# Side chains at an antibody interface with a Nudix hydrolase

The target is a Nudix hydrolase domain-containing protein from Pseudomonadota.

Target sequence: MPAPALRPGCAALAVMVRGDRVLLVRRANPPDAGLWGFPGGRIEWGETAASAAARELAEETGIQGTPGAVLPVIEAMDRAADGTVRHHYLMVPVLCRWLAGEGAPADDALEVGWFTAGDLETVATQLSDCVAEVAGLAFQAAHAD

Starting antibody Fv, with heavy (HC) and light (LC) chains each numbered sequentially: VH: QVQLQESGPGLVKPSETLSLTCTVSGFSVKVQPLHWVRQAPGKGLEWLGVIYPDRQTVYNTPFTSRLTISVDTSKNQFSLKLSSVTAADTAVYYCARLPRKIRSHWGQGTLVTVSS VL: EIVLTQSPDFQSVTPKEKVTITCRASQSVDSDLHWYQQKPDQSPKLLIKHASTLISGIPSRFSGSGSGTDFTLTINSLEAEDAATYYCQQADDYPRTFGQGTKLEIK

Co-folded model of the target and the binder:
Amino acid sequence: MPAPALRPGCAALAVMVRGDRVLLVRRANPPDAGLWGFPGGRIEWGETAASAAARELAEETGIQGTPGAVLPVIEAMDRAADGTVRHHYLMVPVLCRWLAGEGAPADDALEVGWFTAGDLETVATQLSDCVAEVAGLAFQAAHAD
Amino acid sequence: QVQLQESGPGLVKPSETLSLTCTVSGFSVKVQPLHWVRQAPGKGLEWLGVIYPDRQTVYNTPFTSRLTISVDTSKNQFSLKLSSVTAADTAVYYCARLPRKIRSHWGQGTLVTVSS
Amino acid sequence: EIVLTQSPDFQSVTPKEKVTITCRASQSVDSDLHWYQQKPDQSPKLLIKHASTLISGIPSRFSGSGSGTDFTLTINSLEAEDAATYYCQQADDYPRTFGQGTKLEIK
Repeated sequence: MPAPALRPGCAALAVMVRGDRVLLVRRANPPDAGLWGFPGGRIEWGETAASAAARELAEETGIQGTPGAVLPVIEAMDRAADGTVRHHYLMVPVLCRWLAGEGAPADDALEVGWFTAGDLETVATQLSDCVAEVAGLAFQAAHAD
Repeated sequence: QVQLQESGPGLVKPSETLSLTCTVSGFSVKVQPLHWVRQAPGKGLEWLGVIYPDRQTVYNTPFTSRLTISVDTSKNQFSLKLSSVTAADTAVYYCARLPRKIRSHWGQGTLVTVSS
Repeated sequence: EIVLTQSPDFQSVTPKEKVTITCRASQSVDSDLHWYQQKPDQSPKLLIKHASTLISGIPSRFSGSGSGTDFTLTINSLEAEDAATYYCQQADDYPRTFGQGTKLEIK
């Protein structure tokens, strides 16, 4: 039996803008423990990225959101000091429109928060990689409409 | 709170189609995957399949030719159809929300007996 | 498909004793292994998610451990209401699968 093929994992991010704020969760677990990032997680077999984003949003925050447009894919790669790839994920950010729920941290999340663009600049060192970039694209998409 | 409730006929004749509906409250079927699980009398739990909000489905392999799971978002319901049933399909059928990160929610279950 | 094998199938237990139930997966499920309790004529109830995380409202006498292929559910001081059938379930891959169950009875 051949060894499992090495492949990048696939994850979806739920990107919700309400007013001038985006929704983030503070991670409890590695690799980004203690950092703020978008709700999200692994895309399951047979599931679209849109479905995964909505599912993860509800599971991590209790907020129900209708998935919409996809933003540019983010590549997340982590290497050990010897160059070995430890984690490799393609992350699909999905804009989600609020349907119901106010938000409370669940399971893998320590906190739930709503951040303006200014808030994100203030806490920049506490954000997971690419959060500011994705939030910027999300704000642009929300304001164009 | 979250509640799921199965409904449908408790008796189905062999070779016919078993049809069940699950009514959901406390969350929208538009944003969460929903599962069917069954348990034959005195036996263990058997996962049948899942439907996602975009209506994609994944079925357990033995059932791929006989099983249909569908959703009605206007009624906040989802359903199970299992065609060509035999006595081996006699079981308690559960609808469920089986998230990976938070607690699960199960219906109370409904016994379906396949008999002439 | 990932086969989950529980041990033992059945155990008669005295209250206050420690009970250990094991679940072995046919391939790694990382930590995507969950434990359910089912009492007669009831739907399954989630006790532990992700191998070791206790669900809110479940008594602290329940604990879980393991990763990869070998998992354990422990009841540190059995109570009479713990008489039930226990199932492990993996959520790492499709189809979702359950162990065959472990029935605990009070002596």

All structures and changes in binding described here come from computation, not experiment.

## HC CDR1 and the light chain loops

The first candidate has aspartate in place of HC Gln32 and lysine in place of LC His50. It comes out behind in the prediction, so the starting design remains the incumbent. Neither antibody is placed reliably on the target, leaving no contacts to explain the difference.

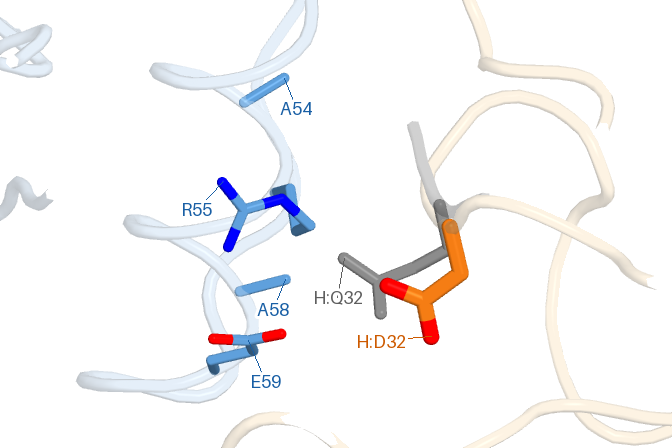
Aspartate (orange) in place of HC Gln32 (gray), with target Ala54, Arg55, Ala58 and Glu59 (blue). In every panel, a dashed line is a polar contact in that particular model; the text counts only contacts that most of the models share.

Histidine in place of HC Gly26, with tyrosine in place of HC Gln32, is predicted to be deleterious and is dropped. Losing glycine can restrict a loop's shape, but the binding geometry is too uncertain to assign a cause.

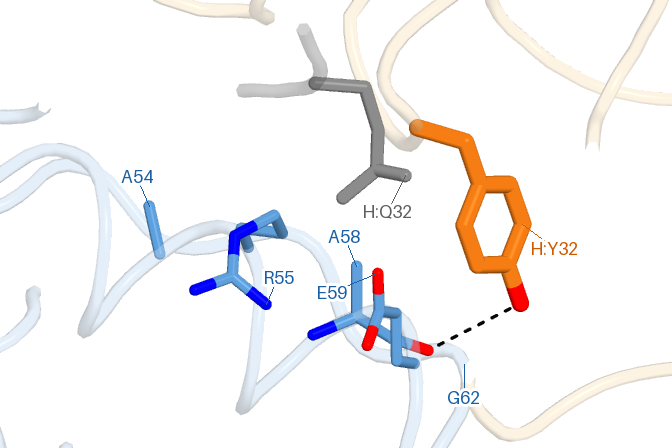
Tyrosine in place of HC Gln32, with target Ala54, Arg55, Ala58, Glu59 and Gly62.

Leucine in place of LC Ala91, in CDR3, is predicted to strengthen binding, and this candidate becomes the incumbent. The complex now has a credible arrangement, in which the leucine's backbone hydrogen-bonds to target Arg42. Alanine has the same backbone, so the larger side chain may act indirectly, perhaps by steadying the loops.

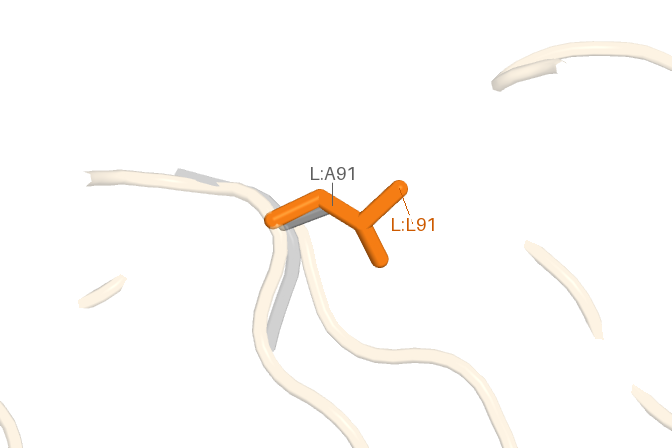
Leucine in place of LC Ala91, with no target residue near enough to draw.

## HC CDR3 and the target's acidic patch

With histidine in place of HC Lys101, the modelled interaction gets much weaker, so lysine stays. In the incumbent it forms salt bridges with target Glu56 and Glu60, rests against Asp108 and hydrogen-bonds through its backbone to Glu59. Histidine is shorter and mostly uncharged, which probably explains why this candidate has no dependable placement.

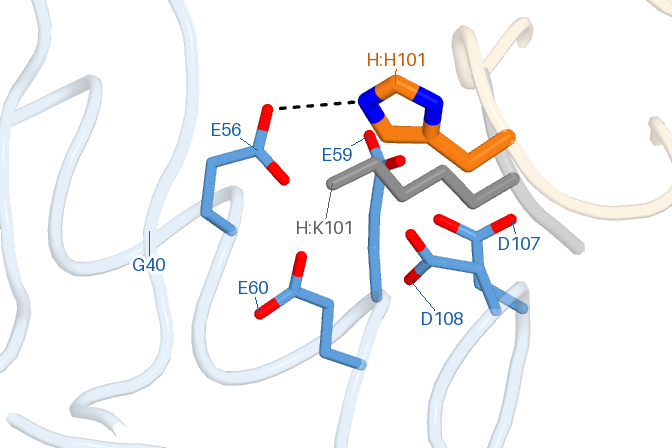
Histidine in place of HC Lys101, with target Gly40, Glu56, Glu59, Glu60, Asp107 and Asp108.

Alanine in place of HC Pro99, with serine in place of LC Thr53, is predicted to be neutral and is not kept. Proline lies against target Glu59, which alanine only grazes, while LC position 53 makes no lasting contact either way. LC Asp92 gains a salt bridge to target Arg42. That may offset the loss of HC CDR3 backbone hydrogen bonds to target Glu59 and of the salt bridge between LC Lys49 and target Asp108.

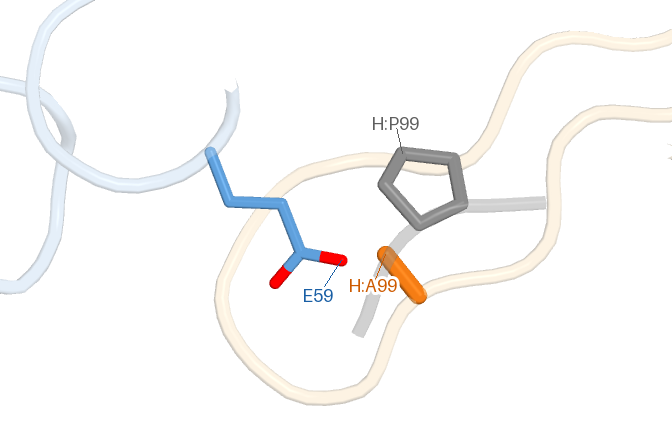
Alanine in place of HC Pro99, with target Glu59.

## HC CDR1 and CDR2 along the target helix

Tryptophan in place of HC Pro33, with serine in place of LC Leu54, comes out far behind in the prediction and is discarded. The proline sits against Arg55 on the target helix, whereas the leucine has no stable target contact. Crowding by tryptophan is plausible, but the new complex is too uncertain to confirm it.

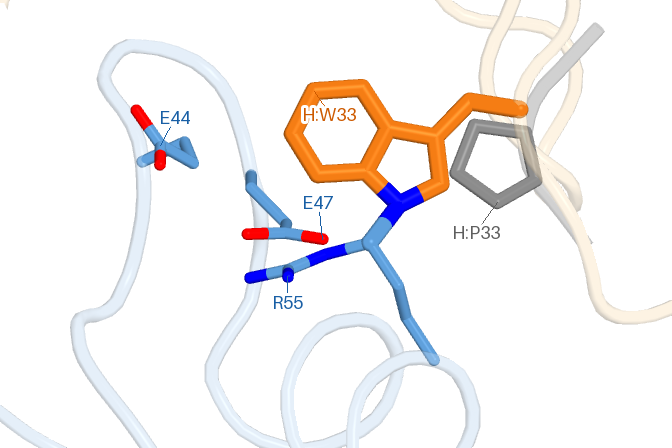
Tryptophan in place of HC Pro33, with target Glu44, Glu47 and Arg55.

Phenylalanine in place of HC Val31 is predicted to weaken binding greatly, and the incumbent stands. Valine leans on target Gln64, and with phenylalanine no reliable binding arrangement emerges. The ring may be hard to accommodate among this candidate's surrounding residues.

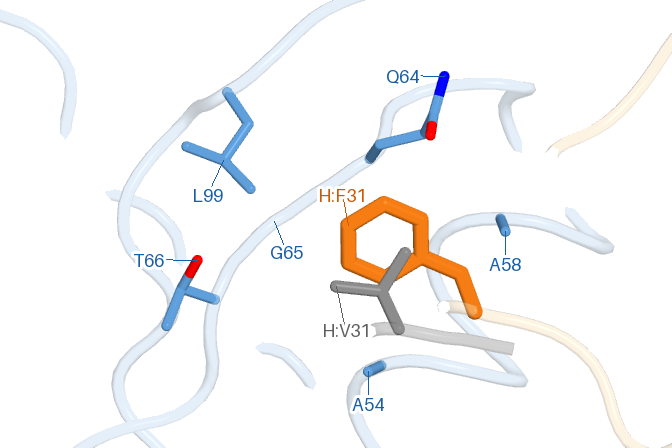
Phenylalanine in place of HC Val31, with target Ala54, Ala58, Gln64, Gly65, Thr66 and Leu99.

Alanine in place of HC Tyr52 and serine in place of HC Asp54, both in CDR2, leave predicted binding about level, so neither is adopted. Tyrosine covers target Gly46 and Glu47, while alanine scarcely reaches Gly46. Serine trades aspartate's hydrogen bond to target Thr48 for one to the Gly46 backbone. Contacts with target Gln64 disappear, but gains elsewhere, including a backbone hydrogen bond from HC Arg103 to target Asp107, may compensate.

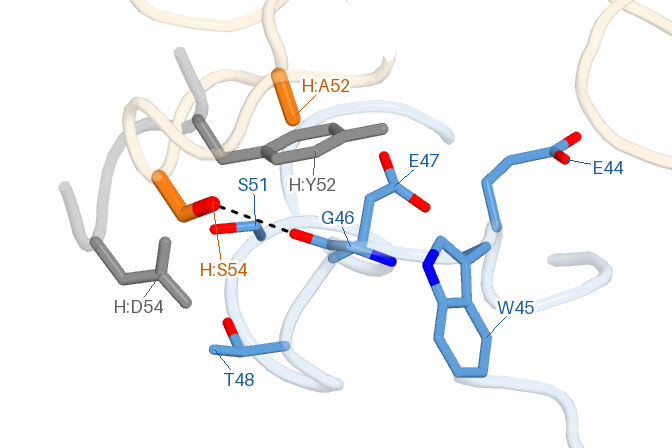
Alanine and serine in place of HC Tyr52 and Asp54, with target Glu44, Trp45, Gly46, Glu47, Thr48 and Ser51.

Alanine in place of HC Pro33, with asparagine in place of HC Gln56, is predicted to be strongly beneficial, and both carry forward. Alanine eases away from target Arg55, and asparagine, like glutamine, only skims the surface. The new contacts lie nearby: HC Tyr52 meets target Glu44 and hydrogen-bonds to the Trp45 backbone, while HC Val31 shifts from target Gln64 to Ala58. The smaller residues may let the loops settle better, though neither mutation can be credited alone.

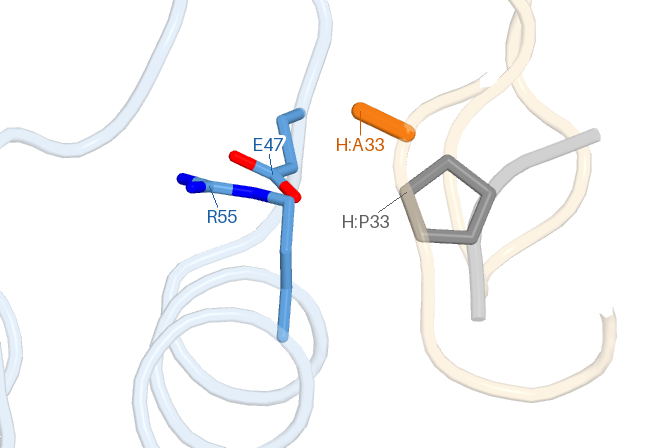
Alanine in place of HC Pro33, with target Glu47 and Arg55.

With arginine in place of HC Gln32 and glutamate in place of HC Asp54, the modelled interaction gets far weaker, and both are dropped. Position 32 stays in marginal contact. Glutamate still hydrogen-bonds to target Thr48, but loses aspartate's bonds to the Thr48 backbone and to Ser51. HC Tyr52 also loses packing against target Glu44 and Trp45. Glutamate's extra length may displace CDR2, although arginine could contribute.

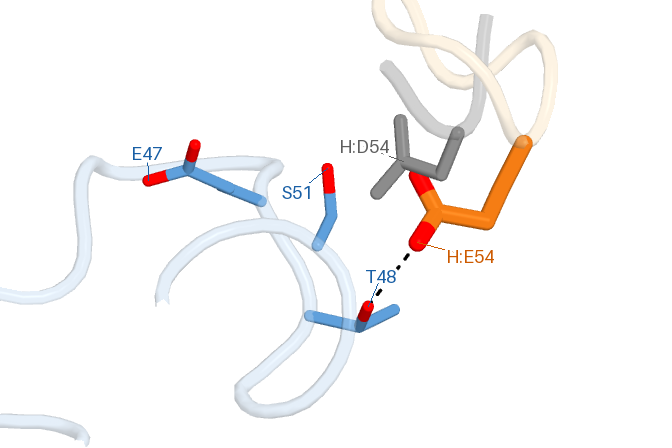
Glutamate in place of HC Asp54, with target Glu47, Thr48 and Ser51.

## Across the heavy and light chain loops

Tyrosine in place of HC Asn56, with asparagine in place of HC Lys101, is predicted to be highly deleterious, so the incumbent holds. HC Asn56 hardly touches the target, but the lysine pairs with target Glu56 and Glu60 and hydrogen-bonds to the Gly40 backbone, despite the like charge of Arg27 nearby. The candidate cannot be placed with confidence. As with histidine, lost charge and reach are likely causes, though tyrosine's effect is not isolated.

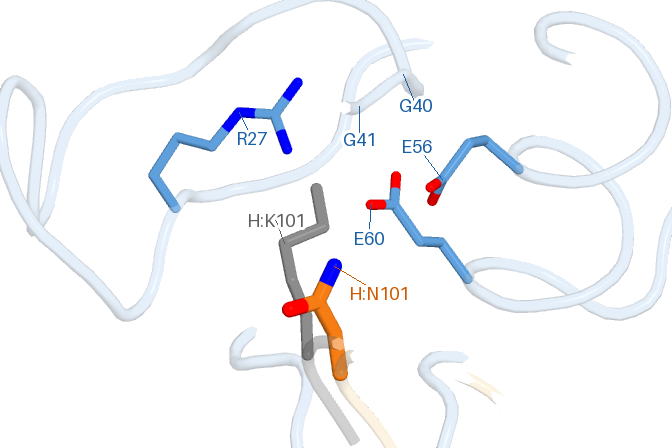
Asparagine in place of HC Lys101, with target Arg27, Gly40, Gly41, Glu56 and Glu60.

Lysine in place of HC Gln32 and threonine in place of LC Gln27, each in its chain's CDR1, come out far behind in the prediction and are set aside. HC Gln32 only brushes target Arg55, Ala58 and Glu59, and LC Gln27 has no persistent target partner. These sparse contacts do not explain why the complex becomes poorly defined.

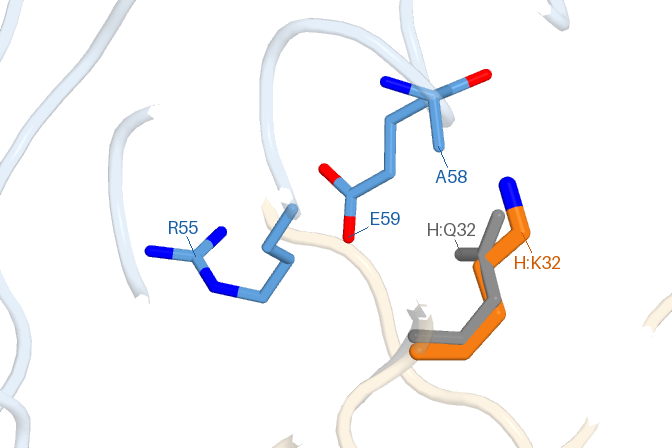
Lysine in place of HC Gln32, with target Arg55, Ala58 and Glu59.

Phenylalanine in place of HC Val31, with threonine in place of HC Ile102, comes out ahead in the prediction and becomes the incumbent. Where valine touches target Ala58, the ring spreads over Ala54, Gln64 and Gly65. In CDR3, threonine keeps isoleucine's contact with target Ala106 but gives up Glu59 and Asp107. The same phenylalanine fares badly in the earlier candidate, so its effect appears to depend on context: HC Ala33, Asn56 or Thr102 may help accommodate it.

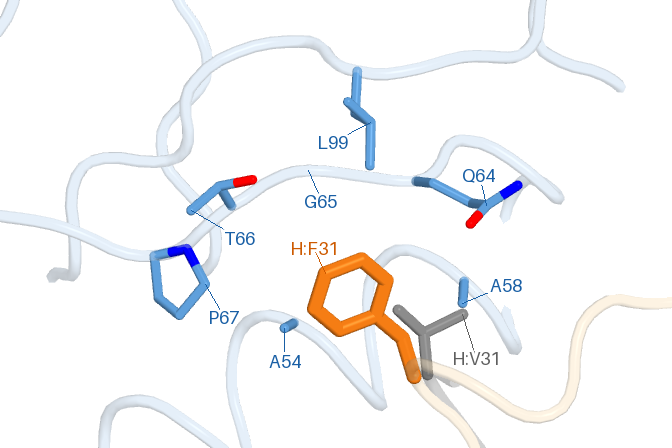
Phenylalanine in place of HC Val31, with target Ala54, Ala58, Gln64, Gly65, Thr66, Pro67 and Leu99.

Leucine in place of HC Tyr52, with asparagine in place of LC Arg96 in CDR3, is predicted to weaken binding sharply and is not retained. Tyrosine spans target Glu44 through Glu47, whereas leucine reaches only Glu47 and loses the hydrogen bond to the Trp45 backbone. Asparagine forfeits arginine's salt bridge to target Glu44, which also loses its hydrogen bond from LC Tyr94. New bonds between LC Asp92 and target Arg42 apparently cannot make up for loosening both chains' hold on this loop.

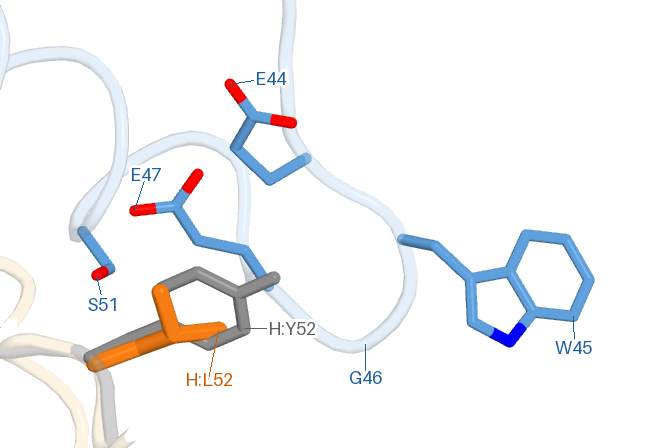
Leucine in place of HC Tyr52, with target Glu44, Trp45, Gly46, Glu47 and Ser51.

## The whole interface

The best design carries LC Leu91 with HC Phe31, Ala33, Asn56 and Thr102, and comes out far ahead of the start in the prediction.

Its sequence: VH: QVQLQESGPGLVKPSETLSLTCTVSGFSVKFQALHWVRQAPGKGLEWLGVIYPDRNTVYNTPFTSRLTISVDTSKNQFSLKLSSVTAADTAVYYCARLPRKTRSHWGQGTLVTVSS VL: EIVLTQSPDFQSVTPKEKVTITCRASQSVDSDLHWYQQKPDQSPKLLIKHASTLISGIPSRFSGSGSGTDFTLTINSLEAEDAATYYCQQLDDYPRTFGQGTKLEIK

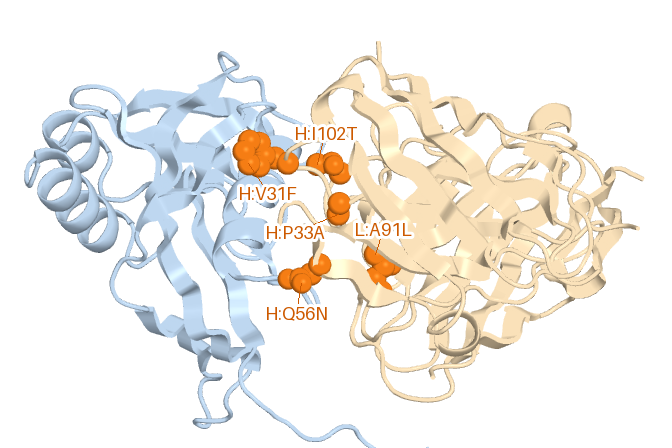
The final complex, with the target pale blue, the antibody pale orange and side chains that differ from the start as orange spheres.

The predictions favor complementary charges. A long, positive side chain at HC 101 serves target Glu56 and Glu60. HC Arg100 and LC Arg96 pair with target Glu44, HC Arg103 with target Asp107, and LC Asp32 with target Arg42.

They also favor close fit: aromatic HC Tyr52 along the target's Glu44 to Glu47 loop, HC Val58 and LC Tyr94 against target Trp45, and short, hydrogen-bonding HC Asp54 beside target Thr48 and Ser51. Leucine is preferred at LC 91, as is the compact pair of HC Ala33 and Asn56. Phenylalanine at HC 31 comes out ahead only alongside that pair and HC Thr102.

The modelled results argue against replacing HC Lys101, or removing HC Tyr52 and LC Arg96 together. Replacing HC Gln32 and adding bulk at HC 33, 54 or 56 also look unfavorable, though that evidence comes entirely from paired mutations.